# Mutating a minibinder against a Bacteroidales DNA methyltransferase

The starting design was a 69-residue minibinder against a site-specific, adenine-specific DNA methyltransferase from Bacteroidales, possibly a single domain of it. All structures and binding effects described here were computed, not measured.

Target sequence: MNPQNAIKVLQDQIEKLGAKDFDLNAWKNFTILLLERIFGHKTQKVEAIQKIKYDQGSWVLRDETGYTNSMEACKKLGREILEEAIVELEAFGAPEETGNTIPFEIILDALQDELTGSQFREIKKALEEERQIKDLQKILVTKLKGFGSESVYAIVANILSNEEVIKNLHS

Starting design: SSPEERLARRGEMIRLKVRILRRLAAGRGLSEAEFRRFANNVVENYIKFVGATPRERRHVRRAAEEEMN

Here is the predicted structure of the unmutated complex.
């Protein structure tokens, strides 16, 4: 997701904190999905939102994290978490999906560059069919062997020499 | 809201953003020069995003500079 779109959707979530029919749990669930899409799973931001709870009569005393059981305190925490996420996006941009993953497009482009059109369609068809991963691996090995070792070396070299792959290795 | 109220809110918002960024910069081990570069980018993007008037731009920039110091 590009940084400008990420910032906008988080700002919209902040504005929802002031809605008449505000539902904390619905807001939390959707905010978690947004933060996971922007920053990835199991980030500190996602954990912080998960920990927001509205609970009167809890034995838990307010601790150093600032958790409280009032709705206004829950909204304040949610706002603060999202304002921090927005500043991070403004300053540093959005991370790629999980940070150090290789985009599927790099793999797809390497296949297209080094295979014939018919060979590429064979691989794509095999990937699109639903089957167990073990069976898929065997099918792909057989097809790639049939294409010839030069194509396989070229595909692997194309992927590994991609600028984005090299940058991720040096991060 | 009045122009004065909007001016005050925008000044307070940029001060908050600069404080947040200093904490983030410290956690990332950024130098003071790197922090100021990012902070200035955040300030100018904020000005653009809110459609700040000339008076608001001056106020926001001053508030941010005070907070960076």
């Amino acid at each position: 997701m590009n940084p400008q779109n990420a910032i906008k959707v988080l700002q919209d979530q902040i504005e929802k904190l002031g809605a008449k029919d505000f539902d904390l749990n619905a807001w939390k669930n959707f905010t978690i999905l947004l933060l996971e899409r922007i920053f990835g799973h199991k980030t500190q931001k996602v954990e912080a939102i998960q920990k927001i709870k509205y609970d009167q009569g809890s034995w838990v005393l307010r601790d150093e994290t600032g958790y409280t059981n009032s709705m206004e305190a829950c909204k304040k925490l949610g706002r603060e978490i999202l304002e921090e996420a927005i500043v991070e996006l403004e300053a540093f941009g959005a991370p790629e999906e999980t940070g150090n993953t290789i985009p599927f497009e790099i793999i797809l482009d390497a296949l297209q560059d080094e295979l014939t059109g018919s060979q590429f369609r064979e691989i794509k068809k095999a990937l699109e069919e639903e089957r167990q991963i073990k069976d898929l691996q065997k099918i792909l090995v057989t097809k790639l062997k049939g294409f010839g070792s030069e194509s396989v070396y070229a595909i692997v070299a194309n992927i590994l020499s991609n600028e984005e792959v090299i940058k991720n290795l040096h991060s | 809201s009045s122009p004065e109220e909007r001016l005050a809110r925008r000044g307070e918002m940029i001060r908050l953003k600069v404080r947040i960024l200093r904490r983030l910069a410290a956690g990332r081990g950024l130098s003071e020069a790197e922090f100021r570069r990012f902070a200035n980018n955040v300030v100018e993007n904020y000005i653009k995003f809110v459609g700040a008037t000339p008076r608001e731009r001056r106020h926001v920039r001053r508030a941010a500079e005070e907070e960076m110091n």

Two binder helices lay against a helical target surface, where hydrophobic Val87, Ala91 and Phe92 sat among glutamates. The binder covered this patch with Ile20, Leu21 and Leu24 from helix 1, Leu30 from the loop, and Phe38 and Val42 from helix 2. Its Lys17, Arg23 and Arg28 formed salt bridges with target Glu90, Glu84 and Glu88, respectively, while its Phe49 rested on target Gln11. Each variant was made from the best design so far, called the template.

1. F38P, within the binding region, was predicted to strongly disfavor binding. In binder helix 2, Phe38 had lain against target Ala91 and Phe92, and the variant could not be placed reliably. Proline both removes the ring and tends to disrupt helices, so either effect could have been responsible. The template was unchanged.

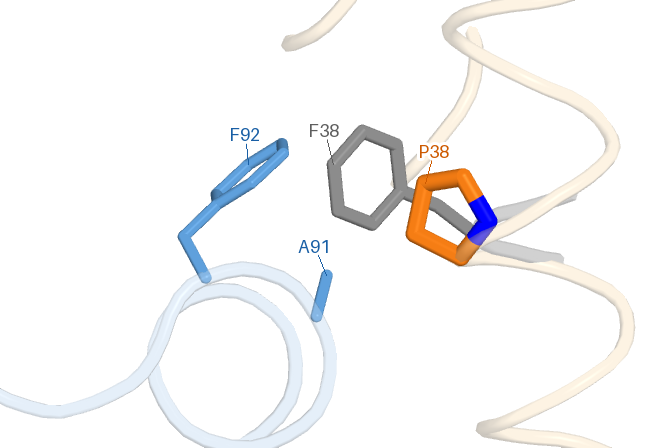
F38P laid onto the template's pose near target Ala91 and Phe92, with the old side chain gray, the new one orange and target residues blue. Dashes in these pictures mark polar contacts in a single prediction; the description keeps to bonds found in a majority of the models.

2. Computed for V42L: essentially unaltered binding. Val42 in binder helix 2 had nestled against target Glu90 and Ala91, whereas leucine only grazed target Val87 and Ala91. Binder Leu21 also lost contact with target Val87. The longer side chain seemed tolerated, but was not kept.

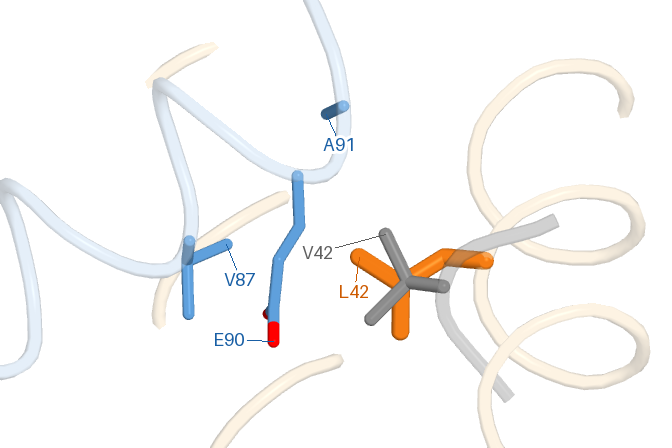
V42L beside target Val87, Glu90 and Ala91.

3. Carrying L21M and R28N, the modelled complex appeared less stable than the template's. In binder helix 1, Met21 kept leucine's contacts with target Val87 and Phe92 and added Ala91. The short, neutral Asn28, however, lost arginine's salt bridge to target Glu88 and its contact with target Phe92, from which binder Leu24 also parted. The pair was discarded.

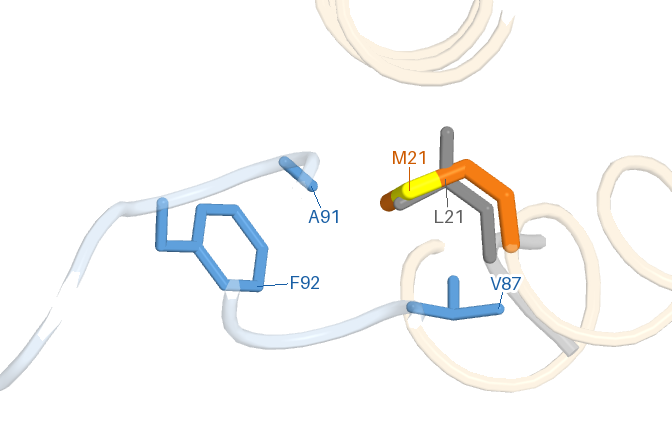
L21M in the double variant, with target Val87, Ala91 and Phe92.

4. With L21M alone, the binder was predicted to grip the target about as well as before. Methionine again added target Ala91 to its contacts, without evident benefit, and was not retained. This pointed to R28N as the likely cause of the previous loss.

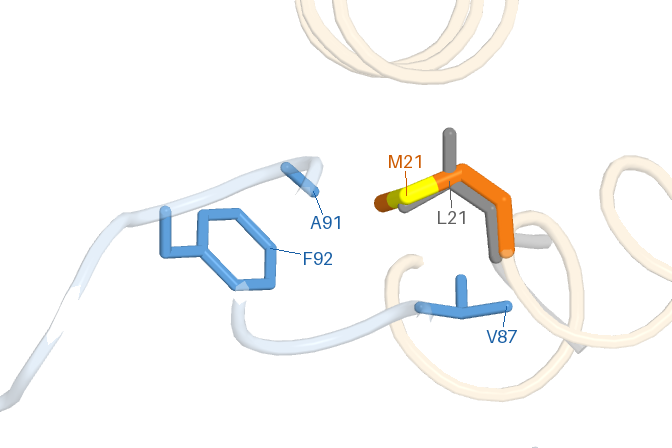
L21M alone, with target Val87, Ala91 and Phe92.

5. V42E and F49E were assessed together, and the predicted verdict was a large loss. In binder helix 2, Val42 had touched target Glu90 and Ala91, and Phe49 target Gln11. No dependable bound arrangement emerged for the variant, which was dropped. Replacing hydrophobic groups with negative charges near an acidic surface was plausibly costly, though neither mutation could be blamed individually.

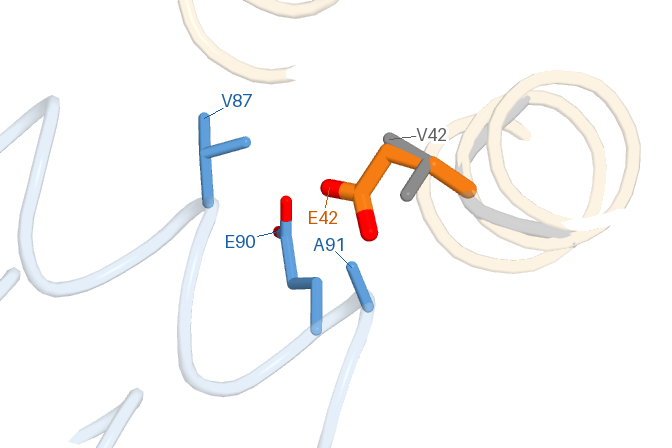
V42E overlaid on the template's pose, with target Val87, Glu90 and Ala91.

6. For this binder, F38L was predicted to hinder binding severely, and was rejected. As with proline, the variant found no convincing position on the target. Because leucine suits helices, the two results together suggested that the aromatic ring itself mattered against target Ala91 and Phe92.

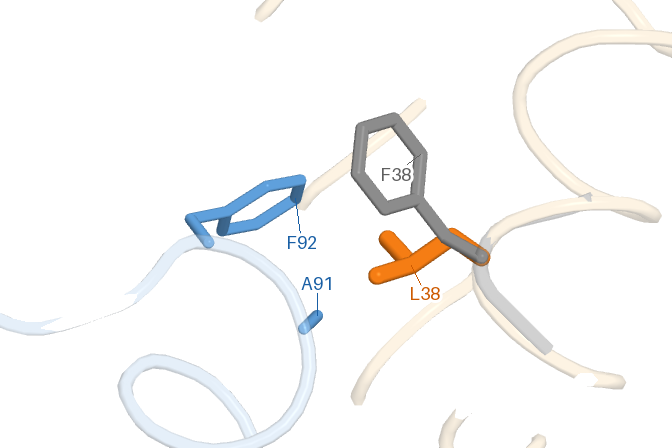
F38L overlaid on the template's pose, with target Ala91 and Phe92.

7. L16E, at the edge of the binding region, had a neutral predicted influence. Leu16 in binder helix 1 had only brushed target Glu83, and glutamate put a like charge near that residue. There was little packing to lose, and any repulsion apparently cost little. The starting design remained the template.

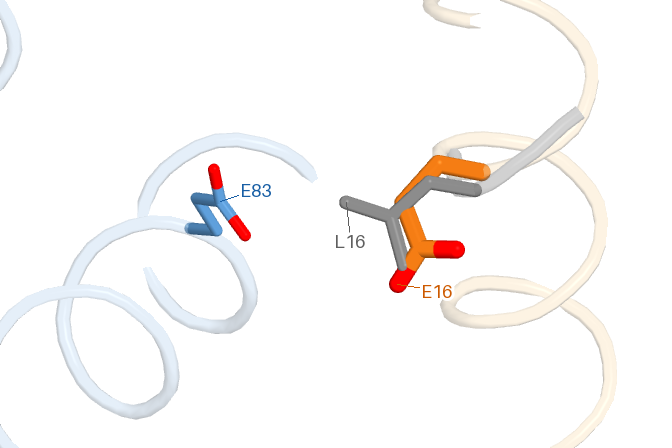
L16E beside target Glu83.

8. Computed for L24F: much weaker binding. Leu24 in binder helix 1 had fitted among target Glu84, Glu88 and Phe92, but with phenylalanine the binder's placement became uncertain. The rigid ring was probably too bulky for that space, and it was not kept.

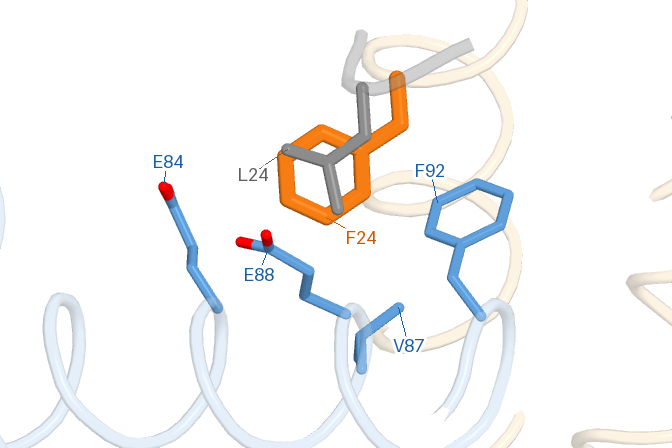
L24F among target Glu84, Val87, Glu88 and Phe92.

9. Carrying L24M, the modelled complex appeared more stable than the template's. Methionine retained the contacts with target Glu84 and Glu88 and exchanged Phe92 for Val87. Elsewhere, binder Lys17 gained packing against target Glu90, and binder Asn41 settled on target Ala91, hydrogen-bonding to its backbone. A flexible, unbranched chain may have allowed a closer fit than leucine or phenylalanine did. This variant became the template.

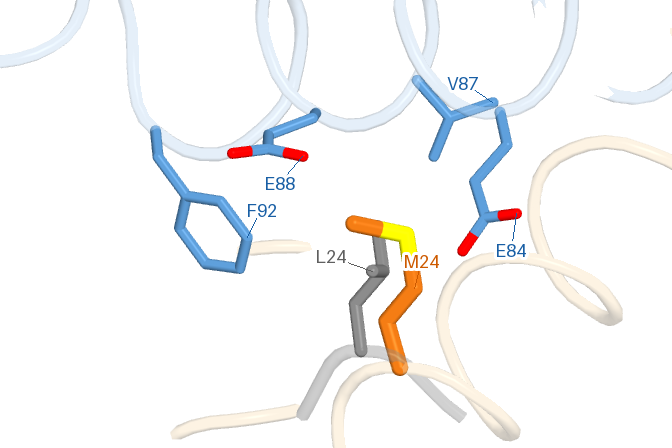
L24M among target Glu84, Val87, Glu88 and Phe92.

10. With Y46P, the binder was predicted to grip the target far worse. Binder Tyr46 had made only glancing contact with target Glu90, yet the variant had no well-defined bound position. Proline lacks the backbone hydrogen-bond donor that a helix needs, so damage to helix 2 was the likely explanation. The mutation was dropped.

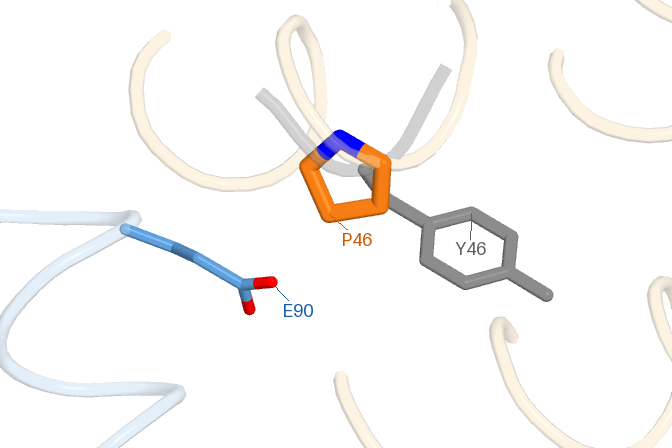
Y46P overlaid on the template's pose, beside target Glu90.

11. For N41S, the predicted verdict was a large loss. Asn41 in binder helix 2 had both packed against target Ala91 and hydrogen-bonded to its backbone, whereas serine merely skimmed target Glu90. Although also polar, serine was probably too short to make that bond. The template kept asparagine.

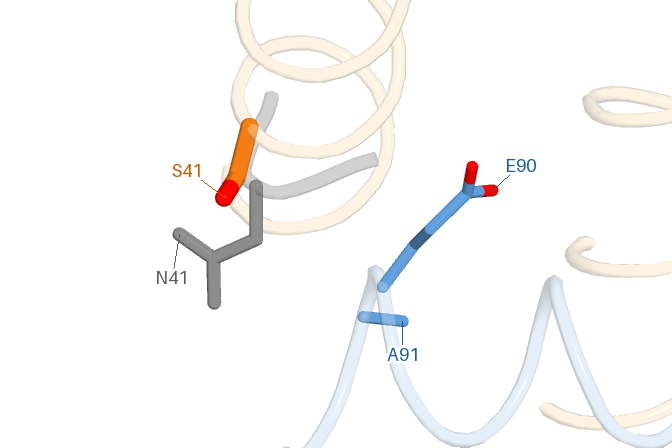
N41S near target Glu90 and Ala91.

12. For this binder, L30F was computed to be binding-neutral. Either side chain reached target Phe92 from the loop, but with the larger one, binder Leu21 and Arg28 lost their own contacts with that ring. The mutation seemed to redistribute packing without improving it, and was left behind.

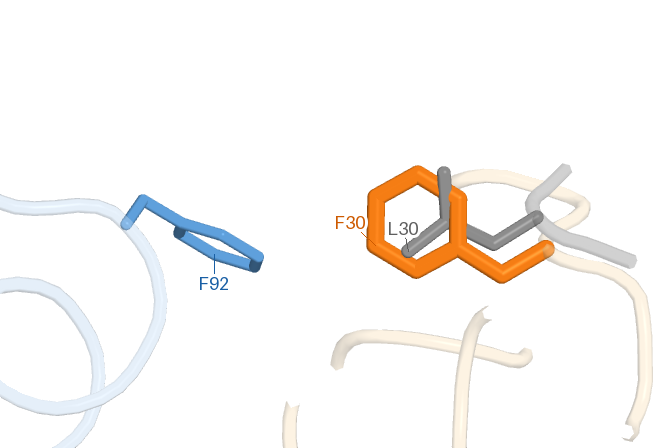
L30F beside target Phe92.

13. L21F, within the binding region, had little predicted influence on binding. Like methionine earlier, phenylalanine kept target Val87 and Phe92 as neighbours and added Ala91. This position appeared to accept several sizeable hydrophobic side chains, and leucine stayed.

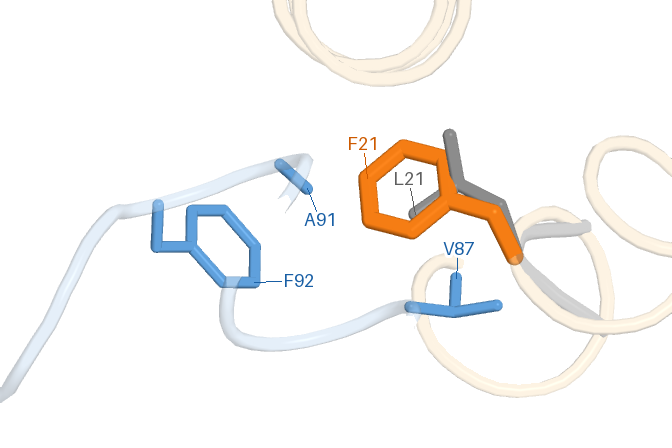
L21F with target Val87, Ala91 and Phe92.

14. Computed for M13K with A33E: tighter binding. Met13 in binder helix 1 had lacked a lasting target contact, while lysine formed a salt bridge with target Glu83. Position 33 in binder helix 2 made no consistent contact as either alanine or glutamate. The new charge pair offered a plausible explanation, but neither mutation was tested alone. Both entered the template.

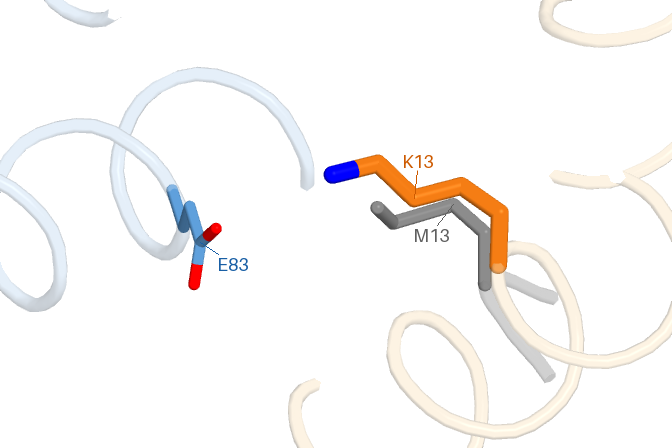
M13K beside target Glu83.

15. Carrying V42L and K48E, the modelled complex appeared less stable than the template's. In binder helix 2, Leu42 kept valine's contacts with target Glu90 and Ala91 and added a hydrogen bond between its backbone and that of Glu90. Binder Glu48 brushed target Gln4, whereas lysine had had no regular partner. Binder Leu21 gained target Ala91, and binder Ile20 lost target Glu83. Reversing a charge near an acidic target may have hurt, but V42L had been neutral only on an earlier template, so the cause stayed uncertain. Neither was kept.

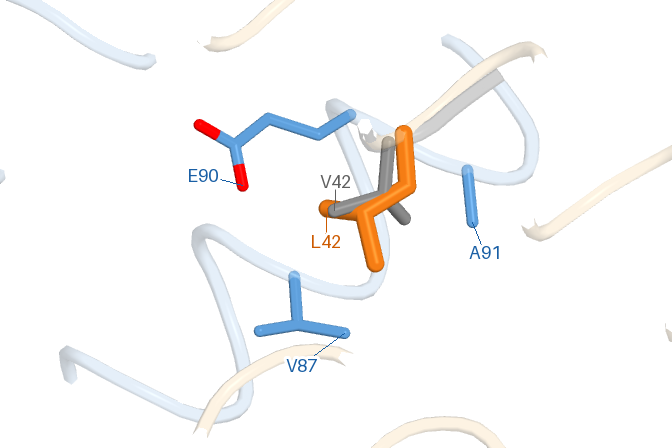
V42L in the double variant, with target Val87, Glu90 and Ala91.

16. With L16E, now tried on the updated template, the binder was predicted to grip the target better. Glutamate again replaced a faint contact with a like charge near target Glu83, and binder Ile20 lost its packing on that residue. These contacts did not explain the gain. Binder Lys13, now a helical turn away, may have offset the charge or stabilized the helix. The mutation joined the template.

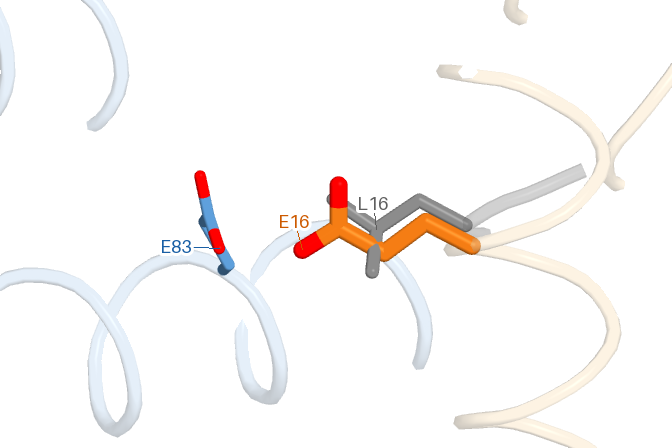
L16E next to target Glu83.

17. For V42I, the predicted verdict was a large loss. Isoleucine preserved valine's contacts with target Glu90 and Ala91, and binder Ile20 regained target Glu83. However, binder Lys17 lost its packing on target Glu90, and binder Asn41 lost both its hydrogen bond and its packing with target Ala91. Extra bulk on a side chain branched so near the backbone may have displaced these neighbours, whereas leucine had been tolerated on the starting design. Valine stayed.

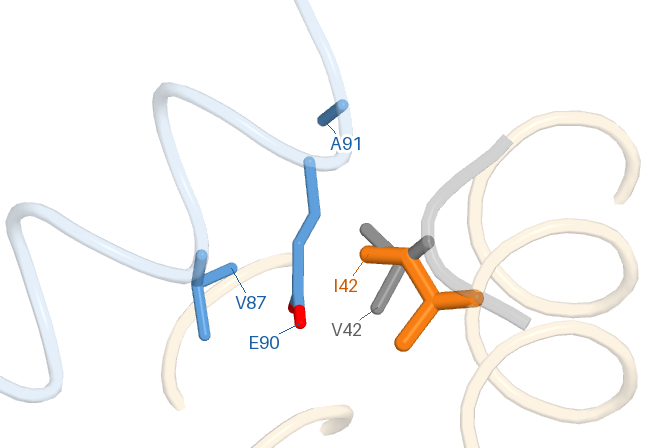
V42I with target Val87, Glu90 and Ala91.

The best design was variant 16, which carried M13K, L16E, L24M and A33E. It was predicted to bind far better than the start, with a confidently modelled interface.

Final design: SSPEERLARRGEKIREKVRILRRMAAGRGLSEEEFRRFANNVVENYIKFVGATPRERRHVRRAAEEEMN

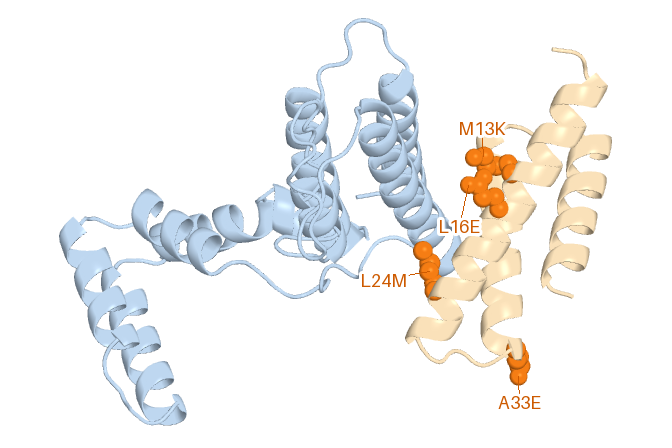
The final complex, with the target pale blue, the binder pale orange and the side chains that differ from the start as orange spheres.

Overall, the predictions favored closely fitted hydrophobic cover over target Val87, Ala91 and Phe92. On the binder, that meant an aromatic ring at 38, flexible methionine at 24 and compact valine at 42, supported by Ile20 and by more tolerant hydrophobic positions at 21 and 30. Binder Asn41 supplied an apparently important hydrogen bond to the backbone of target Ala91. In the final model, binder Asn45 similarly engaged the backbone of target Glu90, and binder Phe49 lay against target Ile7, Lys8 and Gln11, though neither was mutated on its own.

Around this core, the favored design paired binder Lys13, Lys17 and Arg28 with target Glu83, Glu90 and Glu88, respectively, while binder Glu16 helped only in the later template. The predictions argued against proline in helix 2, leucine at 38, phenylalanine at 24, serine at 41, isoleucine at 42, glutamates at 42 and 49 together, the V42L and K48E pair, and probably the loss of binder Arg28.